The target was a DUF551 domain-containing protein from Mariniblastus fucicola, or possibly one domain of it. Its site comprised several strands, a neighbouring loop and a helical stretch, and the binder was a nanobody. All structures and binding effects here were computed rather than measured, and may be mistaken.

Target: MTLPVLLDQVSDRLVAFEKEMLEKYVPVPVWVDWVVTFDENEDNDLGSSFHLNRDDVSAVIGFEKIDGRWRVCFIEMDCVDETLESEMAHVTSWTPMAELPLALRLKLLEGNPLKELELMLIERQQQLAERAKRVLRDLG

Starting nanobody: EVQLVESGGGLVQAGGSLRLFCAASGFTFRGRIAAWLRQAPGKRREWVALIAFPDYTSYADSVKDRFTISRDNAKNTVSLQMNSLKPEDTAIYFCARHYGIESFLWGQGTQVTVSS

A model of the two together, with the target as the first chain:
Amino acid sequence: MTLPVLLDQVSDRLVAFEKEMLEKYVPVPVWVDWVVTFDENEDNDLGSSFHLNRDDVSAVIGFEKIDGRWRVCFIEMDCVDETLESEMAHVTSWTPMAELPLALRLKLLEGNPLKELELMLIERQQQLAERAKRVLRDLG
Amino acid sequence: EVQLVESGGGLVQAGGSLRLFCAASGFTFRGRIAAWLRQAPGKRREWVALIAFPDYTSYADSVKDRFTISRDNAKNTVSLQMNSLKPEDTAIYFCARHYGIESFLWGQGTQVTVSS
């Protein structure tokens, strides 16, 4: 298979995942903290992402509504404090996964973060269902 | 409500072992970075260990090869196995949830005292 065909298939899987999540669940924002490992020959600058060591960077992969459409996305943050206990992260941007530079996109998708996003969404559904049952009891 | 509760601290002789536990309520550790930090009297709080998805762990140099962080998704707990304890490991140990968008959260802490 040629590289363009493989990249189209990766895009198709992202689109299919986004559609599947909307078919199976009430969509709500969910995120996973994902560690990306770079080798010595790879650029490991993910902007404001948090470096855990020289080669490992903490990235946030999310499912979020962007411009009216639910998308798998990369979430960028700024850290404004100097200590671990005071570190506050501020979201600076939400970039759909399909719009990331190719190398970064493929690196972030390794290890199947989509499976983990679905598990987070399933958990959120259960939490919301329990809240809804309580509301219904209160409304009588 | 979201809470973290540490347990398992105590007094132990140098060379001994302890296992700390952190139980989460109101959220799940699955899909989150969890960490242990510690603070000795008169010192700044320092990072000790963290665990992330899928199977990533990292440790401060001072505890590497002596401490092991682990996660039990079924029990929704994170633990820290501490072996070959030294007097300089004496501190209050905090369990923390570290993440990008949600507030940084930690518990009340559990005291570990290592006697010489």
């Amino acid at each position: 298979m040629t590289l363009p065909v493989l990249l189209d298939q990766v895009s198709d899987r992202l689109v299919a995942f986004e559609k599947e999540m909307l078919e199976k669940y009430v969509p709500v924002p969910v995120w996973v903290d994902w560690v990306v490992t770079f080798d010595e020959n790879e650029d490991n600058d993910l902007g404001s992402s948090f470096h855990l060591n020289r080669d490992d960077v903490s990235a946030v992969i999310g499912f979020e509504k962007i411009d009216g459409r639910w998308r798998v996305c990369f979430i960028e943050m700024d850290c404004v404090d100097e200590t671990l206990e005071s570190e506050m992260a501020h979201v600076t941007s939400w970039t759909p996964m399909a719009e990331l530079p190719l190398a970064l996109r493929l690196k972030l998708l390794e290890g199947n973060p989509l499976k983990e996003l679905e598990l987070m969404l399933i958990e959120r559904q259960q939490q919301l269902a329990e809240r809804a049952k309580r509301v219904l009891r209160d409304l009588g | 409500e979201v809470q973290l509760v540490e347990s398992g601290g105590g007094l132990v002789q140098a060379g001994g072992s302890l296992r700390l536990f952190c139980a989460a309520s109101g959220f799940t550790f699955r899909g989150r970075i969890a960490a242990w930090l510690r603070q000795a009297p008169g010192k700044r709080r320092e990072w000790v260990a963290l665990i992330a998805f899928p199977d990533y762990t990292s440790y401060a140099d001072s505890v590497k090869d002596r401490f092991t962080i682990s996660r039990d998704n079924a029990k929704n707990t994170v633990s820290l196995q501490m072996n070959s304890l030294k007097p300089e490991d004496t501190a209050i140990y905090f369990c923390a949830r570290h993440y990008g968008i949600e507030s940084f959260l930690w518990g009340q802490g559990t005291q570990v005292t290592v006697s010489s």

Numbering ran sequentially along each chain, without an antibody scheme. Each trial modified the best design so far, called the parent sequence.

## Trial 1

As far as predicted binding went, G31S, L50F, F53W and Y56L together were detrimental. In the parent sequence, Gly31 had hydrogen-bonded backbone to backbone with the target's Asp33, and Tyr56 to its Asn53 and Asp56. Leu50 and Phe53 had rested against its Leu52 and Trp34, respectively. Added bulk or lost hydrogen bonds may have mattered, but the variant could not be placed reliably.

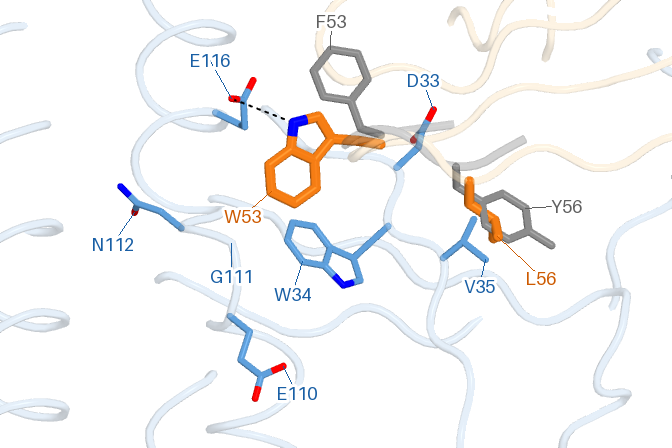
F53W and Y56L near target Trp34, Val35 and Glu116, with old side chains gray, new ones orange and target residues blue. Only one of the repeated predictions is pictured each time, with dashes for its possible hydrogen bonds; the text follows the consensus of the predictions, so the two can differ.

## Trial 2

Swapping in G31D and Y99N left a weaker predicted binder, with no dependable pose. Tyr99 had only grazed the target's Asp33. A carboxylate at binder position 31, near that same aspartate, may have been repelled.

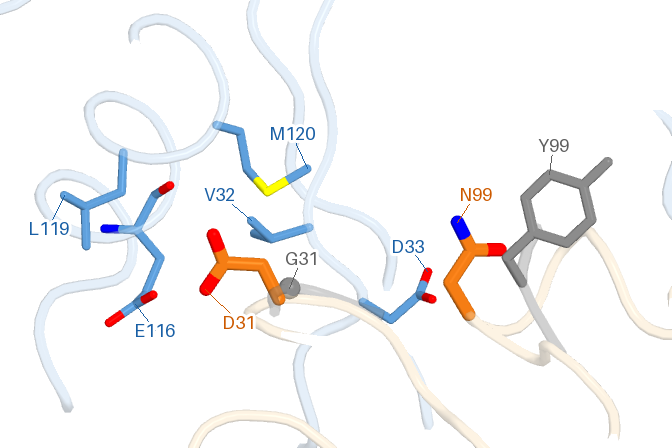
Y99N and G31D, laid onto the parent pose, near target Asp33 and Glu116.

## Trial 3

With L50E, P54F, Y56A and F104L included, the binder was expected to underperform the parent sequence. Its placement was uncertain. Glutamate brought charge to a nonpolar contact with the target's Leu52, phenylalanine replaced the proline against its Trp34, and alanine removed the ring covering its Val35. Any of these could have hurt.

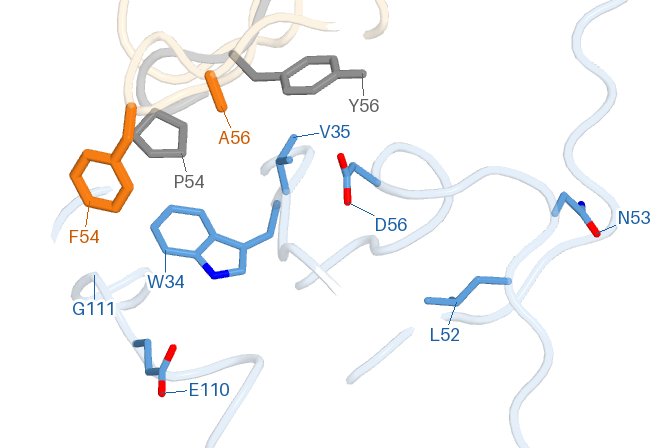
Y56A and P54F near target Trp34, Val35 and Leu52.

## Trial 4

The variant carrying I33L, F53P, Y99G and I101L had far stronger predicted binding and became the parent sequence. Pro53 kept the contact with the target's Trp34, exchanged Glu116 for Asp33, and gained a backbone hydrogen bond with Val35. Leu101 stayed against the target's Trp31 and Ile75, trading Val60 and Val91 for Met77. Leu33 preserved isoleucine's contacts, and Gly99 made no lasting ones. Better-fitting nonpolar shapes were a plausible explanation, though no replacement was isolated.

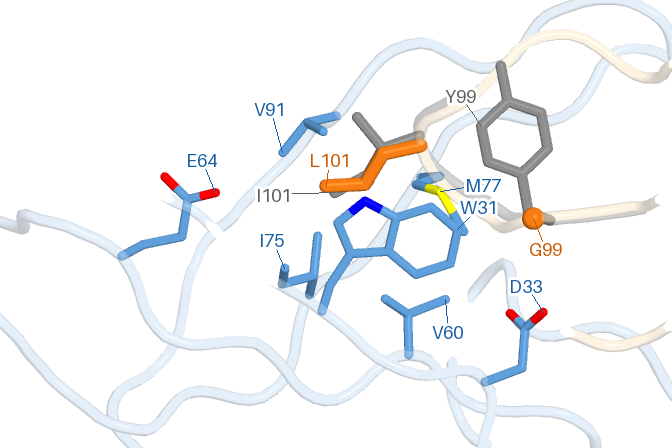
I101L and Y99G near target Trp31, Asp33, Ile75 and Met77.

## Trial 5

For predicted binding, R32F, Y56N, S103M and F104M were detrimental. Phe32 still lay against the target's Trp31 but lost arginine's hydrogen bond to its backbone. Asn56 bonded to the target's Val35 backbone instead of Asp56. Met104 kept the target's Leu84 and gained a backbone bond to Glu87, which Met103 merely brushed. The new bonds apparently did not offset the losses, and the binder's Arg30 also approached the like-charged target Lys115.

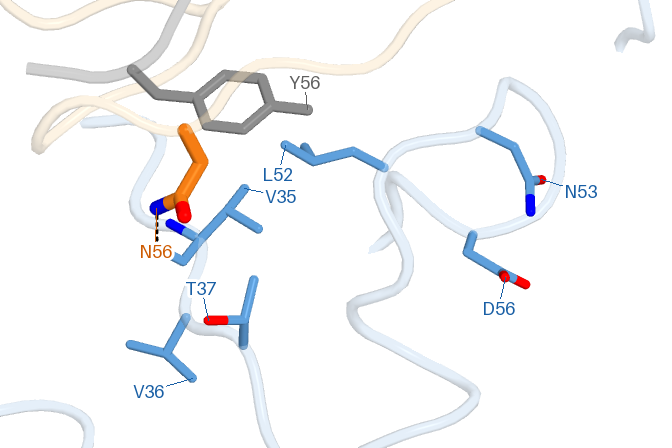
Y56N near target Val35, Leu52 and Asp56.

## Trial 6

Introducing P53F and L101I produced a far weaker predicted binder. Both restored starting residues. Phe53 kept the backbone bond to the target's Val35 but touched Glu116 instead of Asp33, while Ile101 exchanged the target's Met77 for Val91. These modest shifts hardly explained so large a drop, but the reversal suggested that Pro53, Leu101 or both had contributed to the earlier gain.

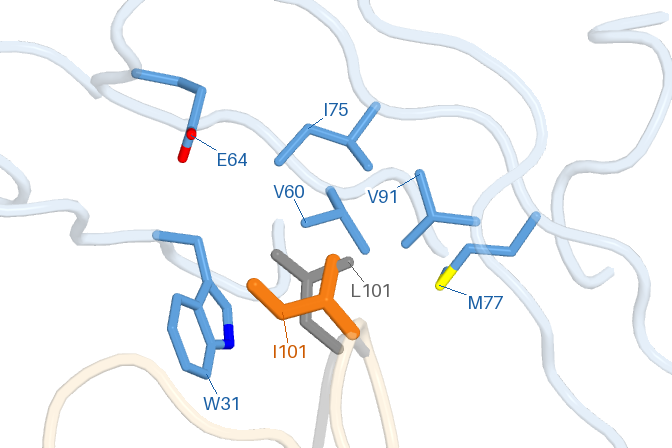
L101I near target Trp31, Ile75, Met77 and Val91.

## Trial 7

A binder containing R32L, H98E and S103Y was expected to fall far behind the parent sequence. No trustworthy pose emerged. Leucine could not reproduce Arg32's side-chain hydrogen bonding to the target's Trp31 backbone. Glutamate, replacing a histidine that had touched the target's Phe50, may have added unwelcome charge near its Asp33.

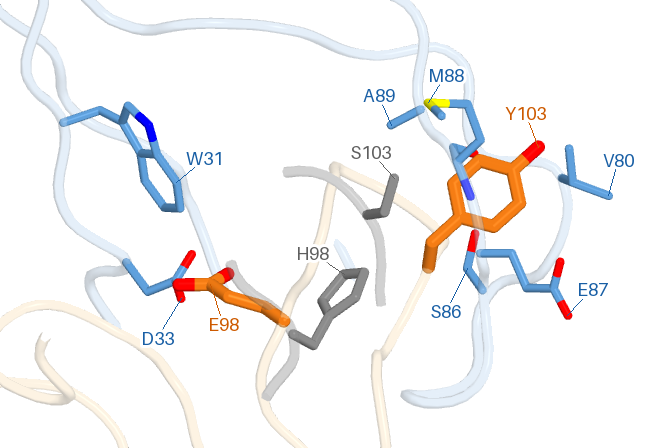
S103Y and H98E, laid onto the parent pose, near target Asp33 and Glu87.

## Trial 8

The T28W, R32I, L33H and F104H variant bound far more weakly in the prediction, and its position was unresolved. It removed side chains that had hydrogen-bonded to the target: Thr28 to Glu123, and Arg32 to Trp31. More polar histidines also replaced Leu33, against the target's Asp33, and Phe104, against its Leu84. The individual costs could not be separated.

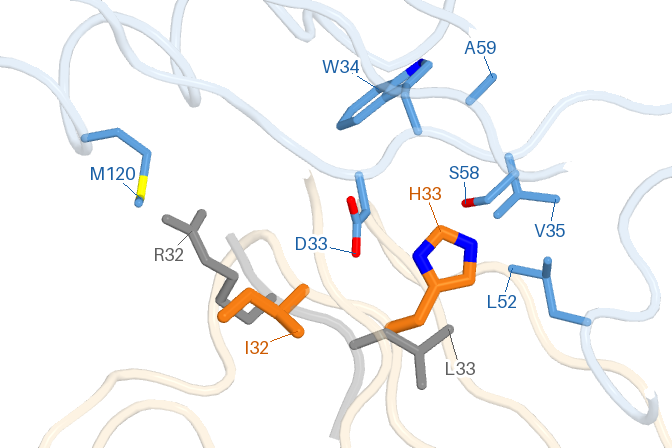
L33H and R32I near target Asp33, Trp34 and Val35.

## Trial 9

In terms of modelled binding, P53F, Y56F and L101K were highly detrimental. Lys101 retained the target's Trp31 but lost Ile75 and Met77, suggesting that a charged tip suited this nonpolar patch poorly. Phe56 lacked the hydroxyl that had bonded to the target's Asp56, and also left Leu52. An additional backbone bond from Phe53 to the target's Asp33 did not rescue the design.

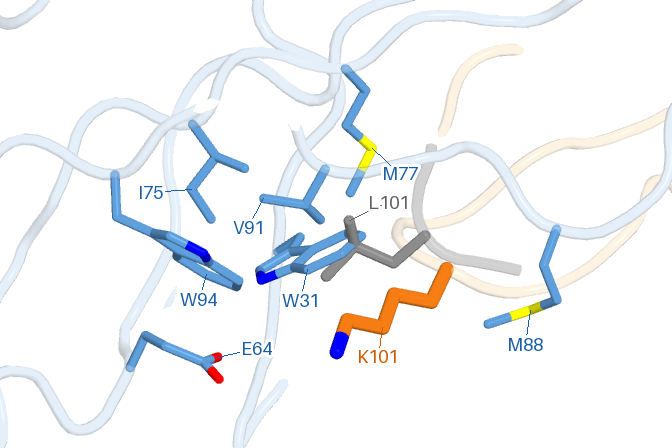
L101K near target Trp31, Ile75 and Met77.

## Trial 10

Swapping in R32K and G100S gave a stronger predicted binder, which became the parent sequence. Lys32 preserved both the packing and the hydrogen bond with the target's Trp31. Ser100, like the glycine before it, made only glancing contact. Elsewhere, the binder's His98 gained the target's Trp31 and Asp33, and its Arg45 reached Glu85, so the benefit may have been indirect.

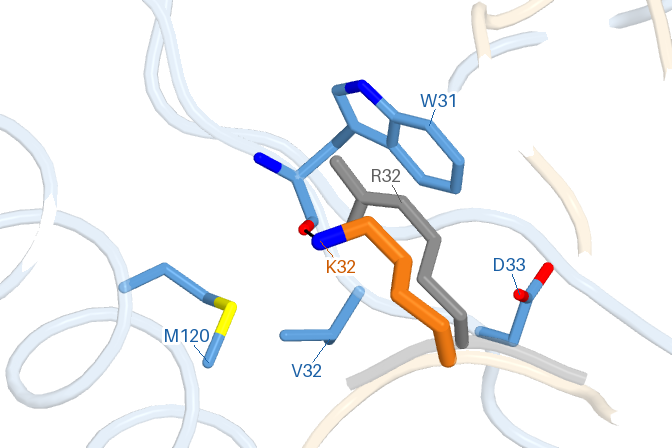
R32K near target Trp31, Val32 and Asp33.

## Trial 11

With T28E, K32I and E102L present, the binder was predicted to trail the parent sequence by a wide margin. The pose changed. Glu28 lost threonine's bonds to the target's Glu123, perhaps through repulsion, and Ile32 left its Trp31. Glu102 had lain along the target's Ala89, His90 and Val91, bonding to the Val91 backbone, whereas Leu102 met Arg131 and Val135. These polar anchors had probably helped orient the binder.

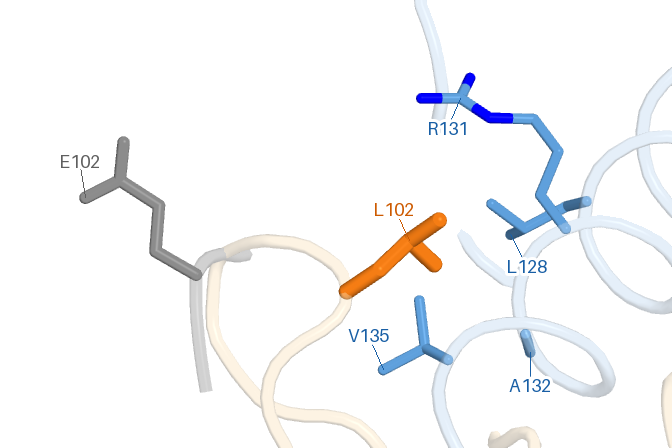
E102L near target Arg131 and Val135, with the old binder laid onto the new pose.

## Trial 12

For the P54T and L101F variant, computed binding was far weaker, with no reliable placement. Threonine removed the proline ring from the target's Trp34. Phenylalanine may have been too large or rigid for leucine's place among its Trp31, Ile75 and Val91.

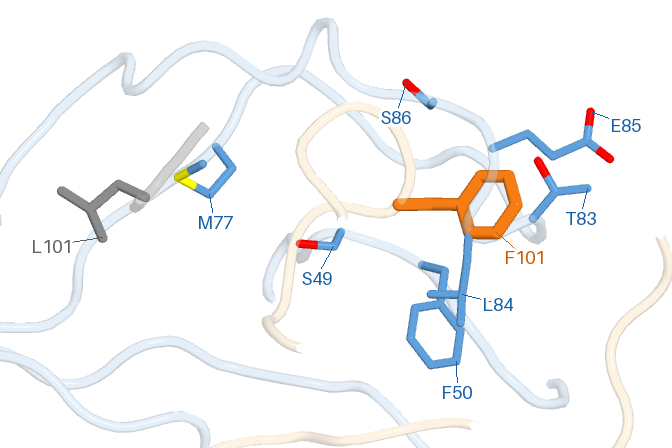
L101F, laid onto the parent pose, near target Phe50, Met77 and Leu84.

## Trial 13

As far as predicted binding went, K32R, Y56V and S58G were beneficial, and all were carried forward. Arg32 matched lysine's contacts. Val56 gave up the hydrogen bond to the target's Asp56 but packed against it, Val35 and Leu52. The binder's Ala52 also reached Leu52, and Gly58 brushed it. Smaller side chains may have let CDR2 settle closer, although shrinking position 56 had not sufficed in earlier combinations.

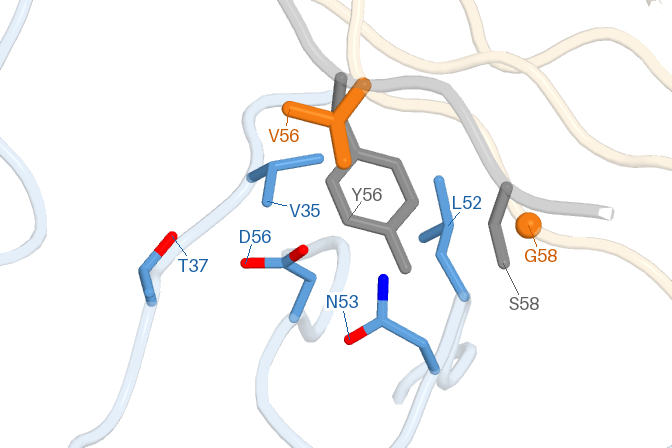
Y56V and S58G near target Val35, Leu52 and Asp56.

## Trial 14

Introducing R32K, P53K and Y59V left a much weaker predicted binder. Lys32 kept arginine's contacts, and Lys53 formed a salt bridge with the target's Glu116 but left its Asp33. Val59 lost tyrosine's light touch on the target's Leu52, as Ala52 and Val56 also withdrew from that residue. Looser CDR2 packing seemingly outweighed the new ion pair.

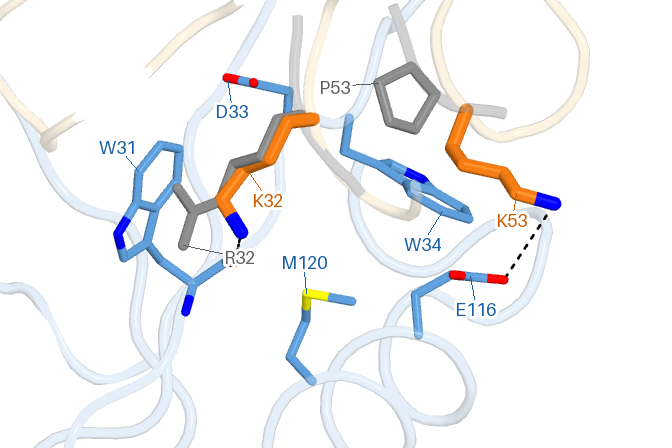
P53K and R32K near target Trp31, Trp34 and Glu116.

## Trial 15

With G31N, H98Y, G99M and F104M included, the binder was expected to perform far below the parent sequence. It could not be positioned with confidence. His98 had hydrogen-bonded to the target's Asp33, and Phe104 had covered its Phe50 and Leu84. Altering both while filling two glycine positions may have spoiled the fit.

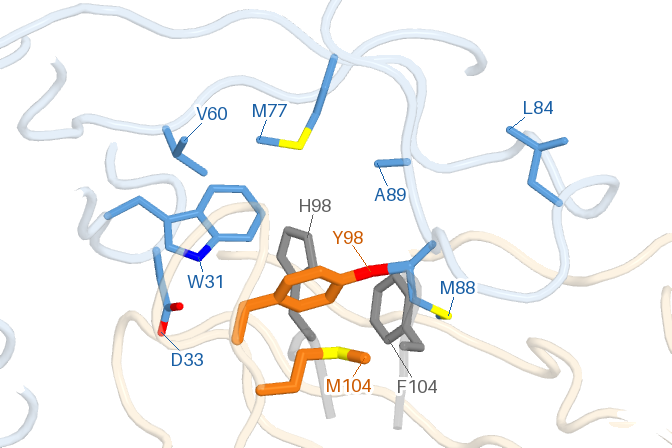
H98Y and F104M near target Trp31, Asp33 and Leu84.

## Trial 16

The variant with G31R, R32M, G99W and E102S had far weaker predicted binding and no credible pose. Large side chains replaced glycines beside the target's Asp33 and Trp31. Methionine lacked arginine's hydrogen-bond donors, and serine was probably too short to reach the target's Val91 as glutamate had.

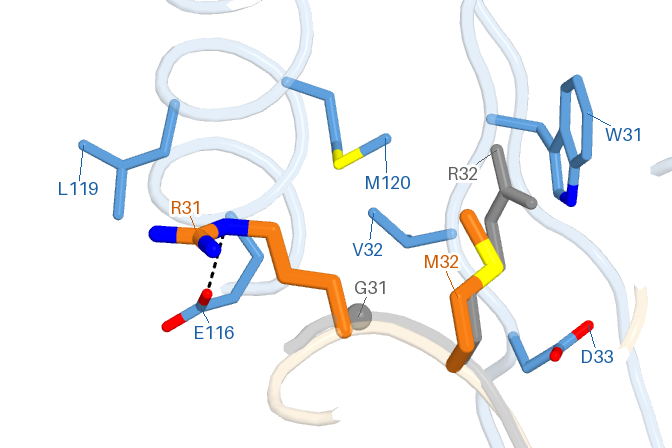
G31R and R32M near target Trp31, Asp33 and Glu116.

## What the predictions favored

The best design came from trial 13. It carried I33L, F53P, Y56V, S58G, Y99G, G100S and I101L, had a confidently modelled interface, and was predicted to bind far better than the start.

Final nanobody: EVQLVESGGGLVQAGGSLRLFCAASGFTFRGRLAAWLRQAPGKRREWVALIAPPDVTGYADSVKDRFTISRDNAKNTVSLQMNSLKPEDTAIYFCARHGSLESFLWGQGTQVTVSS

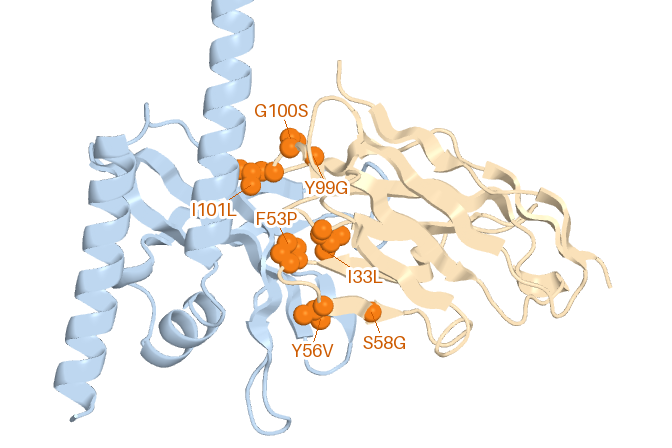
The final complex, with the target pale blue, the binder pale orange and side chains differing from the start as orange spheres.

The predictions favored a binder that hydrogen-bonded to the target's strand backbone from Trp31 to Val35. Gly31, arginine or lysine at 32, and Pro53 supplied those bonds, while Leu33 and His98 engaged the target's Asp33. Compact nonpolar side chains suited the adjoining surfaces: Pro53 and Pro54 on the target's Trp34, Val56 on its Val35 and Leu52, and Leu101 among its Trp31, Ile75 and Val91. Phe104 covered the target's Phe50 and Leu84. Thr28, Arg30 and Glu102 provided polar links to its Glu123, Glu116 and Val91, respectively.

Because replacements always came in groups, the warnings remained inferences. The predictions disfavored any side chain at binder position 31, nonpolar residues at 32, bulky or charged ones at 53, lysine or phenylalanine at 101, and the loss of Thr28, His98 or Glu102.